# Side-chain replacements in a minibinder for the Obg domain

The target is the Obg domain of the GTPase Obg from Herpetosiphon aurantiacus: SDFIDRALITVKAGDGGDGMATFRREKYVPRGGPDGGDGGRGGSVYLEVSPHLNTLLPFRFETHFEADKGLNAGRQRKRGRTGEDTFIRVPPGTIVSAEIEGEVQTVDLLFPGQKLLVARGGKGGLGNTHFATASNQVPRIAELGQPGEERELQLELKVI

The starting binder is a helical miniprotein of 63 residues: SEEEAIERIAERVDELAREFGLTREEILEIVHFLVVNRIGDRPPEELAELKERVLERLEELQR

Here is the predicted structure of the unmutated complex.
């Protein structure tokens, strides 16, 4: 007989890392020009169809999934490392639903290897090297990293 | 490393089994899931071997 296997999970993409507001340290110069690096991008969360899975039962116990945060920037224009993506494997035939901007979006995941982006990693923040102007050659500002997306996903699988 | 992943999966399953009182069937499904997700979506023969190694380690943890 048929029945529907269902799970509700949360996914959180990684936050971007912060940009840095720093200045070159040069001998006999009290303050050099800006040299803050950019933060790294946060990792994204994907669902991926695996032909080796056939139940959503484990999602009753593993209900929260995150991708890695991007790392903060360093001085000397050192860019923060990008966070690693997370791939959540699901059976073929999994139906994924989420509310996005007030509308429910539903996707059938059918084919082995098929991937669906479900939470986008946050952008890394720009370092102070991006904010120099003619009137301010030594800006003291940098961008914060942007948050990664966070969502609830409903997973459904017809079990025969 | 692969051995470290096997150890961590076994530890996680032990934690879940203690928390939720899992049946044997549930343990097997969760082990299978975690191997596919944390080690890799491998061919069936490799998955079977990896799962056996996880289950052996889990048995040691639970005694």
């Amino acid at each position: 007989s048929d029945f529907i296997d269902r799970a509700l999970i949360t996914v959180k993409a990684g936050d971007g890392g912060d940009g840095m507001a720093t200045f070159r340290r040069e001998k006999y110069v009290p303050r050099g020009g800006p040299d803050g690096g950019d933060g790294g991008r946060g990792g994204s969360v994907y669902l991926e169809v695996s032909p080796h899975l056939n139940t959503l039962l484990p999602f009753r116990f593993e209900t929260h999934f995150e991708a890695d945060k991007g790392l903060n920037a360093g001085r000397q224009r050192k860019r923060g490392r990008t966070g690693e993506d997370t791939f959540i494997r699901v059976p073929p035939g999994t139906i994924v639903s989420a509310e996005i901007e007030g509308e429910v979006q539903t996707v059938d995941l059918l084919f082995p290897g098929q991937k669906l982006l479900v939470a986008r990693g946050g952008k890394g923040g720009l370092g102070n090297t991006h904010f120099a102007t003619a009137s301010n050659q030594v800006p003291r500002i940098a961008e914060l990293g942007q948050p990664g997306e966070e969502r609830e996903l409903q997973l459904e699988l017809k079990v025969i | 490393s692969e051995e470290e992943a096997i150890e961590r999966i076994a530890e996680r399953v032990d934690e879940l089994a203690r928390e939720f009182g899992l049946t044997r069937e549930e343990i097997l499904e969760i082990v299978h899931f975690l191997v596919v997700n944390r080690i890799g979506d491998r061919p069936p023969e490799e998955l079977a071997e990896l799962k056996e190694r996880v289950l052996e380690r889990l048995e040691e943890l639970q005694r």

The site runs from the target's Ser50, His52 and Leu53 loop, through a largely hydrophobic helix spanning Leu57 to Phe61, to Glu62, Phe65 and the strand bearing Arg89. The binder lays its second helix across this surface. All structures and binding effects here are model predictions, and experiments might show otherwise.

Each round alters the template, the best design so far. Unless marked otherwise, residues numbered below 48 are the binder's and the rest are the target's.

## Round 1: Leu34Phe

Relative to the template, Leu34Phe is predicted to bind worse. In the second helix, Leu34 only grazes the target's Glu62. The new ring packs against it, but neighbouring Phe33 loses contact with Glu62 and Phe65, which may outweigh the gain.

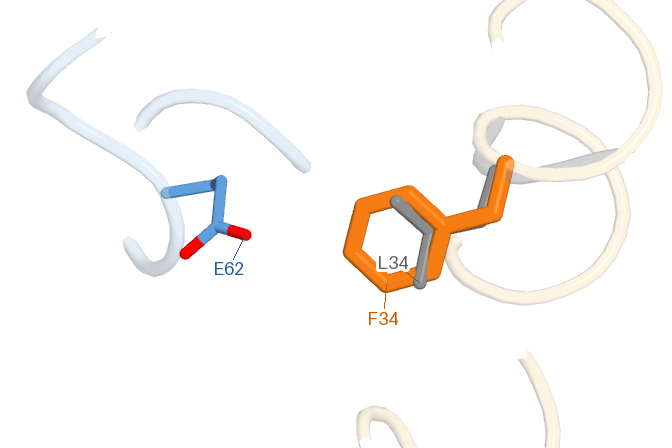
Leu34Phe beside Glu62, with the old side chain gray, the new one orange and target residues blue. These views use one predicted model apiece and draw its polar contacts as dashes; only those that persist from model to model count as bonds in the text.

## Round 2: Asp41Arg

The model estimates that Asp41Arg greatly diminishes binding. Asp41, in the loop after the second helix, hydrogen-bonds to the target's Ser50 and His52. Arginine exchanges these bonds for a salt bridge with Glu48, suggesting that a short side chain's fit matters more here than charge pairing.

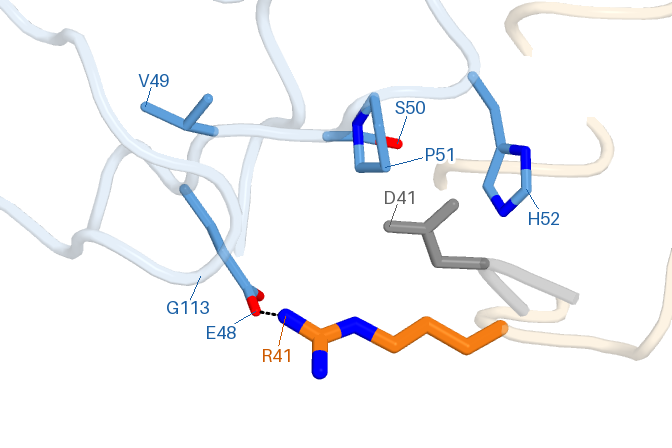
Asp41Arg with the target's Glu48, Ser50 and His52.

## Round 3: Glu29Tyr and Leu34Ile

Against the template, Glu29Tyr with Leu34Ile is expected to lose heavily on binding. The original residues, both in the second helix, touch the target's Thr55 and, faintly, Glu62. The variant cannot be placed reliably, so contacts offer no explanation.

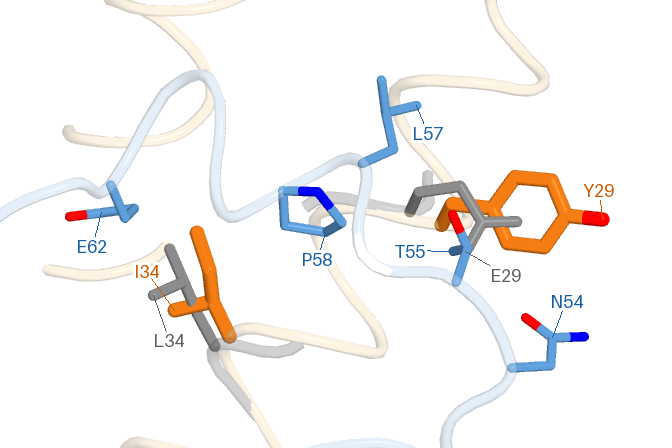
Glu29Tyr and Leu34Ile near the target's Thr55, Leu57 and Glu62.

## Round 4: Glu26Thr, Phe33Leu and Asn37Arg

With Glu26Thr, Phe33Leu and Asn37Arg, estimated affinity falls far below the template's, and the binding geometry is uncertain. Three second-helix contacts are at stake: Glu26 on the target's Leu57, Phe33 on Pro58, Phe59, Glu62 and Phe65, and Asn37's hydrogen bond to the Arg89 backbone. Their separate costs are unknown.

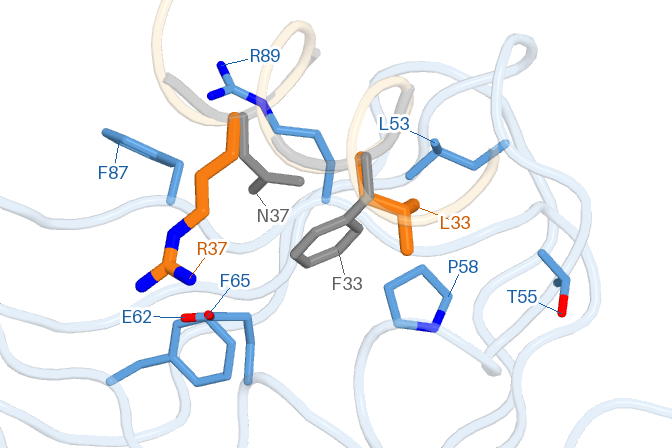
Phe33Leu and Asn37Arg laid onto the template's pose, near the target's Pro58, Phe65 and Arg89.

## Round 5: Glu29Ile and Ile30Met

With Glu29Ile and Ile30Met, the binder is predicted to grip the target better. Position 29 shifts from the target's Thr55 to Leu57 and Pro58, while Met30 keeps its predecessor's packing on Pro58 and Phe61. Covering this nonpolar patch with nonpolar side chains plausibly helps, though neither replacement is tested alone. The pair enters the template.

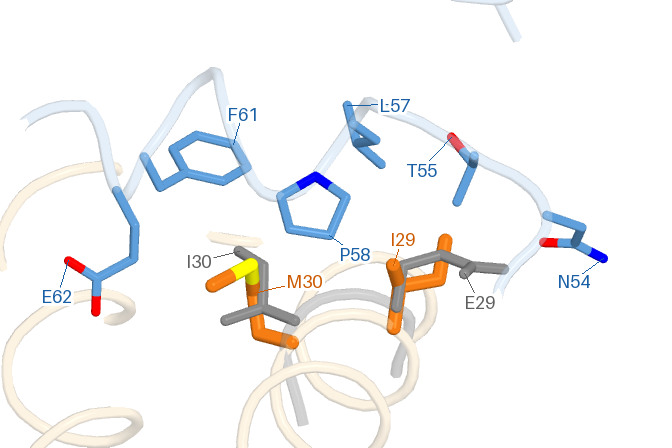
Glu29Ile and Ile30Met against the target's Thr55, Leu57, Pro58 and Phe61.

## Round 6: His32Leu and Asp41Glu

His32Leu with Asp41Glu is modelled as a far poorer binder. In the template, His32 of the second helix hydrogen-bonds to the backbone of the target's His52, while Asp41 bonds to Ser50 and rests on His52. Both replacements face the same loop, but without a dependable pose neither can be singled out.

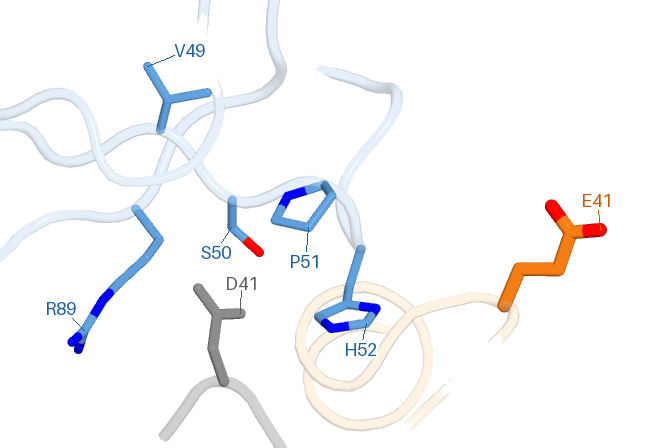
Asp41Glu laid onto the template's pose, beside the target's Ser50 and His52.

## Round 7: Phe33Pro, Arg42Glu and Leu50Ala

Relative to the template, the combination of Phe33Pro, Arg42Glu and Leu50Ala is predicted to bind far worse, and its placement is unresolved. Phe33 had packed on the target's Leu53, Pro58 and Phe59, and the backbone of loop residue Arg42 had bonded to His52. The binder's Leu50, in the third helix, had no lasting contact. Proline is one suspect, since it removes the ring and tends to break helices.

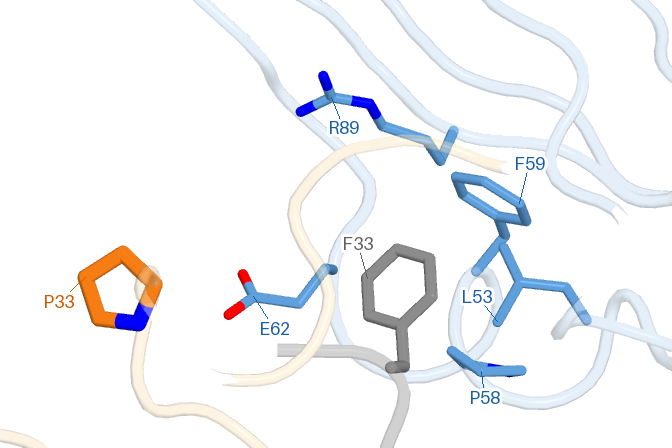
Phe33Pro laid onto the template's pose, near the target's Leu53, Pro58 and Phe59.

## Round 8: Asn37Arg

The model estimates that Asn37Arg alone diminishes binding. Asn37 hydrogen-bonds with the target's Arg89 and packs against it. Arginine turns instead to Phe65 and a salt bridge with Glu62, while the bonds from His32 to His52 and Asp41 to Ser50 disappear. The new ion pair apparently cannot repay these losses.

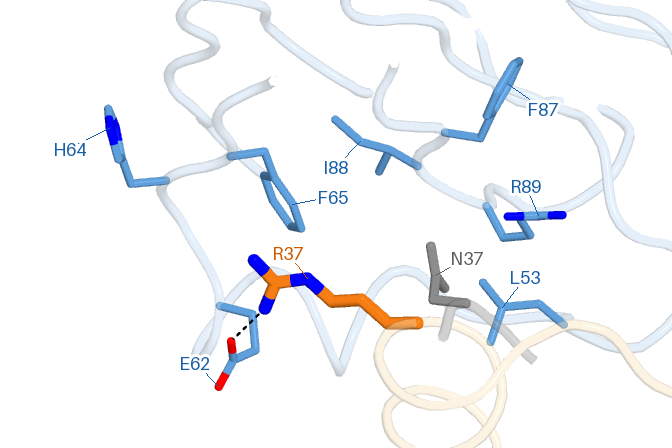
Asn37Arg among the target's Glu62, Phe65 and Arg89.

## Round 9: Asp41Asn

Against the template, Asp41Asn is expected to tie on binding and is not kept. The similarly sized amide preserves the hydrogen bond to the target's Ser50 and the packing on His52, so the negative charge seems dispensable.

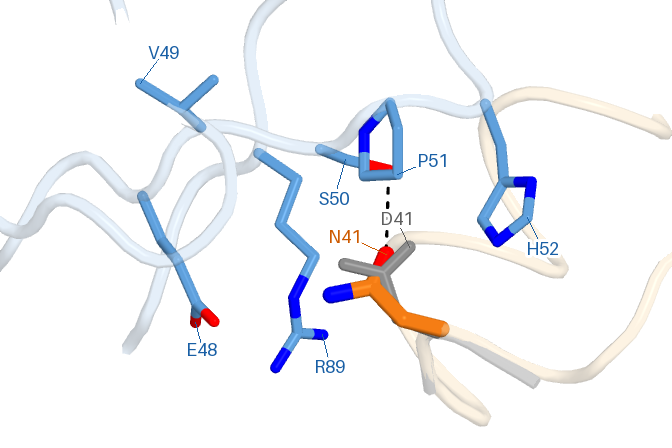
Asp41Asn beside the target's Ser50 and His52.

## Round 10: Leu16Lys and Asp41Ser

The estimated affinity with Leu16Lys and Asp41Ser is close to the template's, so neither is retained. In the first helix, Lys16 packs on the target's Phe61 as leucine did and adds a hydrogen bond to its backbone. Ser41 scarcely reaches Ser50 and His52, and Arg42 loses its bond to His52. Gain and loss may cancel.

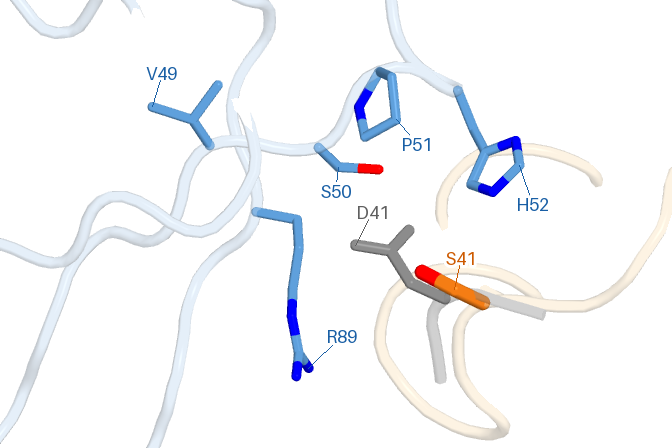
Asp41Ser near the target's Ser50 and His52.

## Round 11: Glu26Ala, Asn37Leu and Arg42Tyr

With Glu26Ala, Asn37Leu and Arg42Tyr, the modelled grip is much weaker. Ala26 gives up slight contacts with the target's Leu57 and Phe61, while Tyr42 keeps the backbone bond to His52. Leu37 loses the hydrogen bonds to Arg89 and merely brushes its surroundings, making it a plausible but unproven cause.

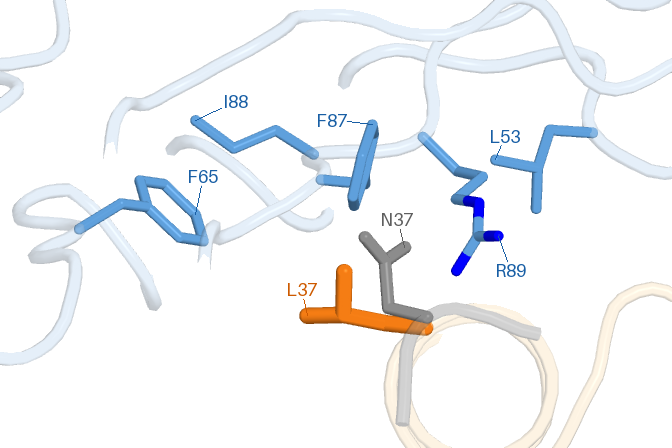
Asn37Leu near the target's Phe65, Phe87, Ile88 and Arg89.

## Round 12: Phe33Glu, Arg38Lys and Asp41Gly

Together, Phe33Glu, Arg38Lys and Asp41Gly are predicted to give a far poorer binder, with no trustworthy pose. They alter the central hydrophobic contact, a second-helix salt bridge to the target's Glu62, and the hydrogen bond to Ser50. A carboxylate facing Pro58 and Phe59 could be costly, but its effect is not isolated.

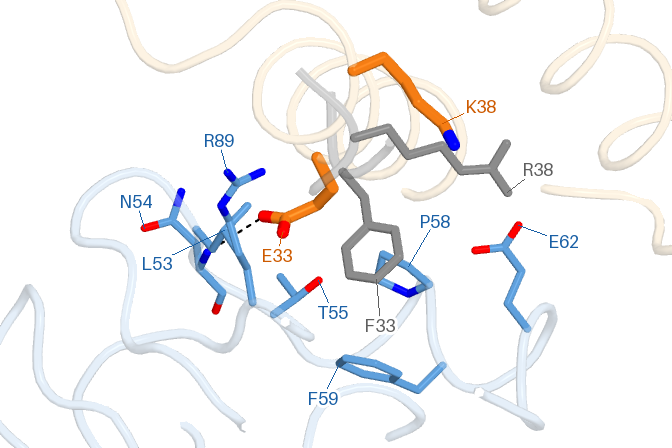
Phe33Glu and Arg38Lys near the target's Pro58, Phe59 and Glu62.

## Round 13: Arg12Ile and Leu47Phe

Relative to the template, Arg12Ile with Leu47Phe is computed to bind far worse. Isoleucine cannot form the first helix's salt bridge from Arg12 to the target's Glu62, and phenylalanine adds bulk where the third helix meets His52. Either might be responsible, as no clear pose emerges.

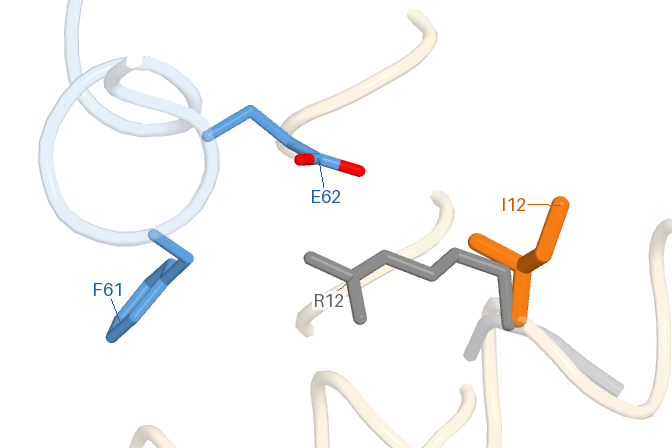
Arg12Ile laid onto the template's pose, beside the target's Phe61 and Glu62.

## Round 14: Asn37Lys

The model estimates that Asn37Lys diminishes binding. Like arginine, lysine leaves the target's Arg89 for Glu62 and Phe65, and the same bonds to His52 and Ser50 are lost. The repetition suggests that a long cation here shifts the binder away from the target's loop.

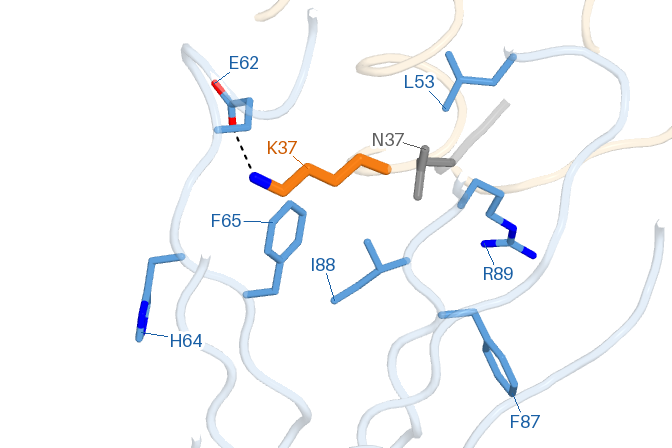
Asn37Lys among the target's Glu62, Phe65 and Arg89.

## Round 15: Leu16Lys, Ile27Lys and Leu34Tyr

Against the template, the combination of Leu16Lys, Ile27Lys and Leu34Tyr is predicted to win on binding, and all three are carried forward. Lys16 keeps the packing on the target's Phe61, bonds to its backbone and pairs with Glu62. Tyr34 packs on Glu62 and hydrogen-bonds to it, a bond the phenylalanine side chain of round 1 could not make. Arg38 loses its bridge to Glu62, and position 27, in the second helix, stays out of contact. Glu62's new partners may explain the gain, though credit cannot be divided.

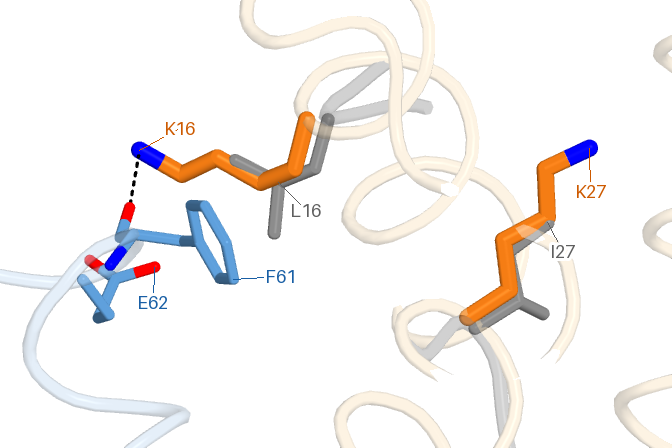
Leu16Lys and Ile27Lys with the target's Phe61 and Glu62.

## Round 16: Ile29Phe and His32Gln

The estimated affinity with Ile29Phe and His32Gln is near that of the template, which stays unchanged. Phe29 keeps the target's Leu57 but trades Pro58 for Thr55, and Gln32 reproduces histidine's bond to the His52 backbone. Both seem to do roughly their predecessors' work.

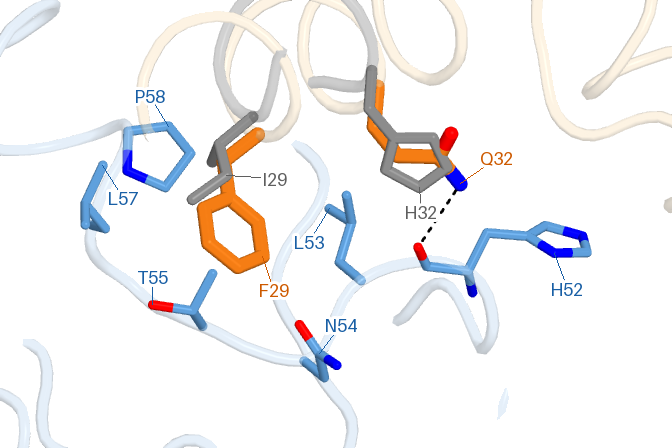
Ile29Phe and His32Gln near the target's His52, Thr55, Leu57 and Pro58.

## Round 17: His32Leu

With His32Leu alone, the binder is expected to grip the target better, and the replacement is kept. Leucine gives up the bond to the target's His52 backbone and packs on His52 and Leu53, suggesting that nonpolar contact is worth more here. This casts suspicion on Asp41Glu in round 6, although that template was different.

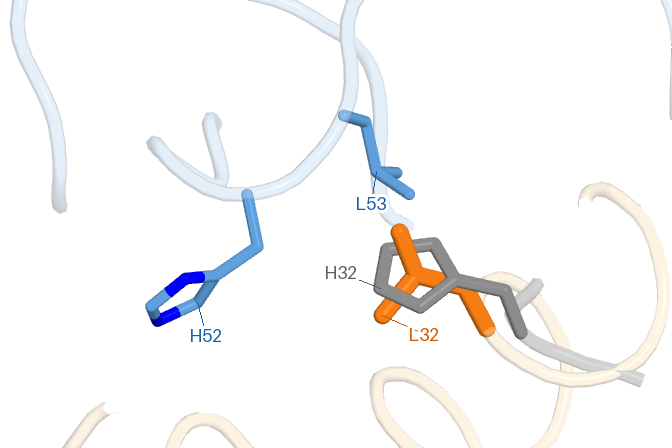
His32Leu against the target's His52 and Leu53.

## The resulting design

The best design combines Leu16Lys, Ile27Lys, Glu29Ile, Ile30Met, His32Leu and Leu34Tyr: SEEEAIERIAERVDEKAREFGLTREEKLIMVLFYVVNRIGDRPPEELAELKERVLERLEELQR

It is predicted to bind far better than the starting binder, and its interface is modelled with confidence.

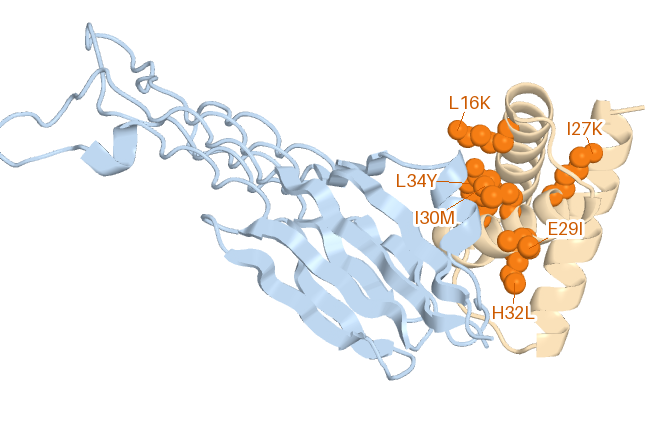
The final complex, with the target pale blue, the binder pale orange and replaced side chains as orange spheres.

## What the target wants

The predictions favor a nonpolar face on the second helix: Ile29 and Met30 over the target's Leu57, Pro58 and Phe61, Leu32 against His52 and Leu53, and Phe33 on Pro58, Phe59 and Phe65. The binder's Phe20 and Leu22 help cover Phe61.

Around this core, they favor well-placed polar groups. Arg12 and Tyr34 engage the target's Glu62, Lys16 bonds to the Phe61 backbone, and Asn37 to the Arg89 backbone. Position 41 suits a short polar residue, such as aspartate or asparagine, beside Ser50.

They disfavor long cations at 37 and arginine at 41, whose new salt bridges come at the expense of existing hydrogen bonds, and phenylalanine at 34. Replacing Phe33 or Arg12 also looks risky, although that evidence comes only from combined replacements.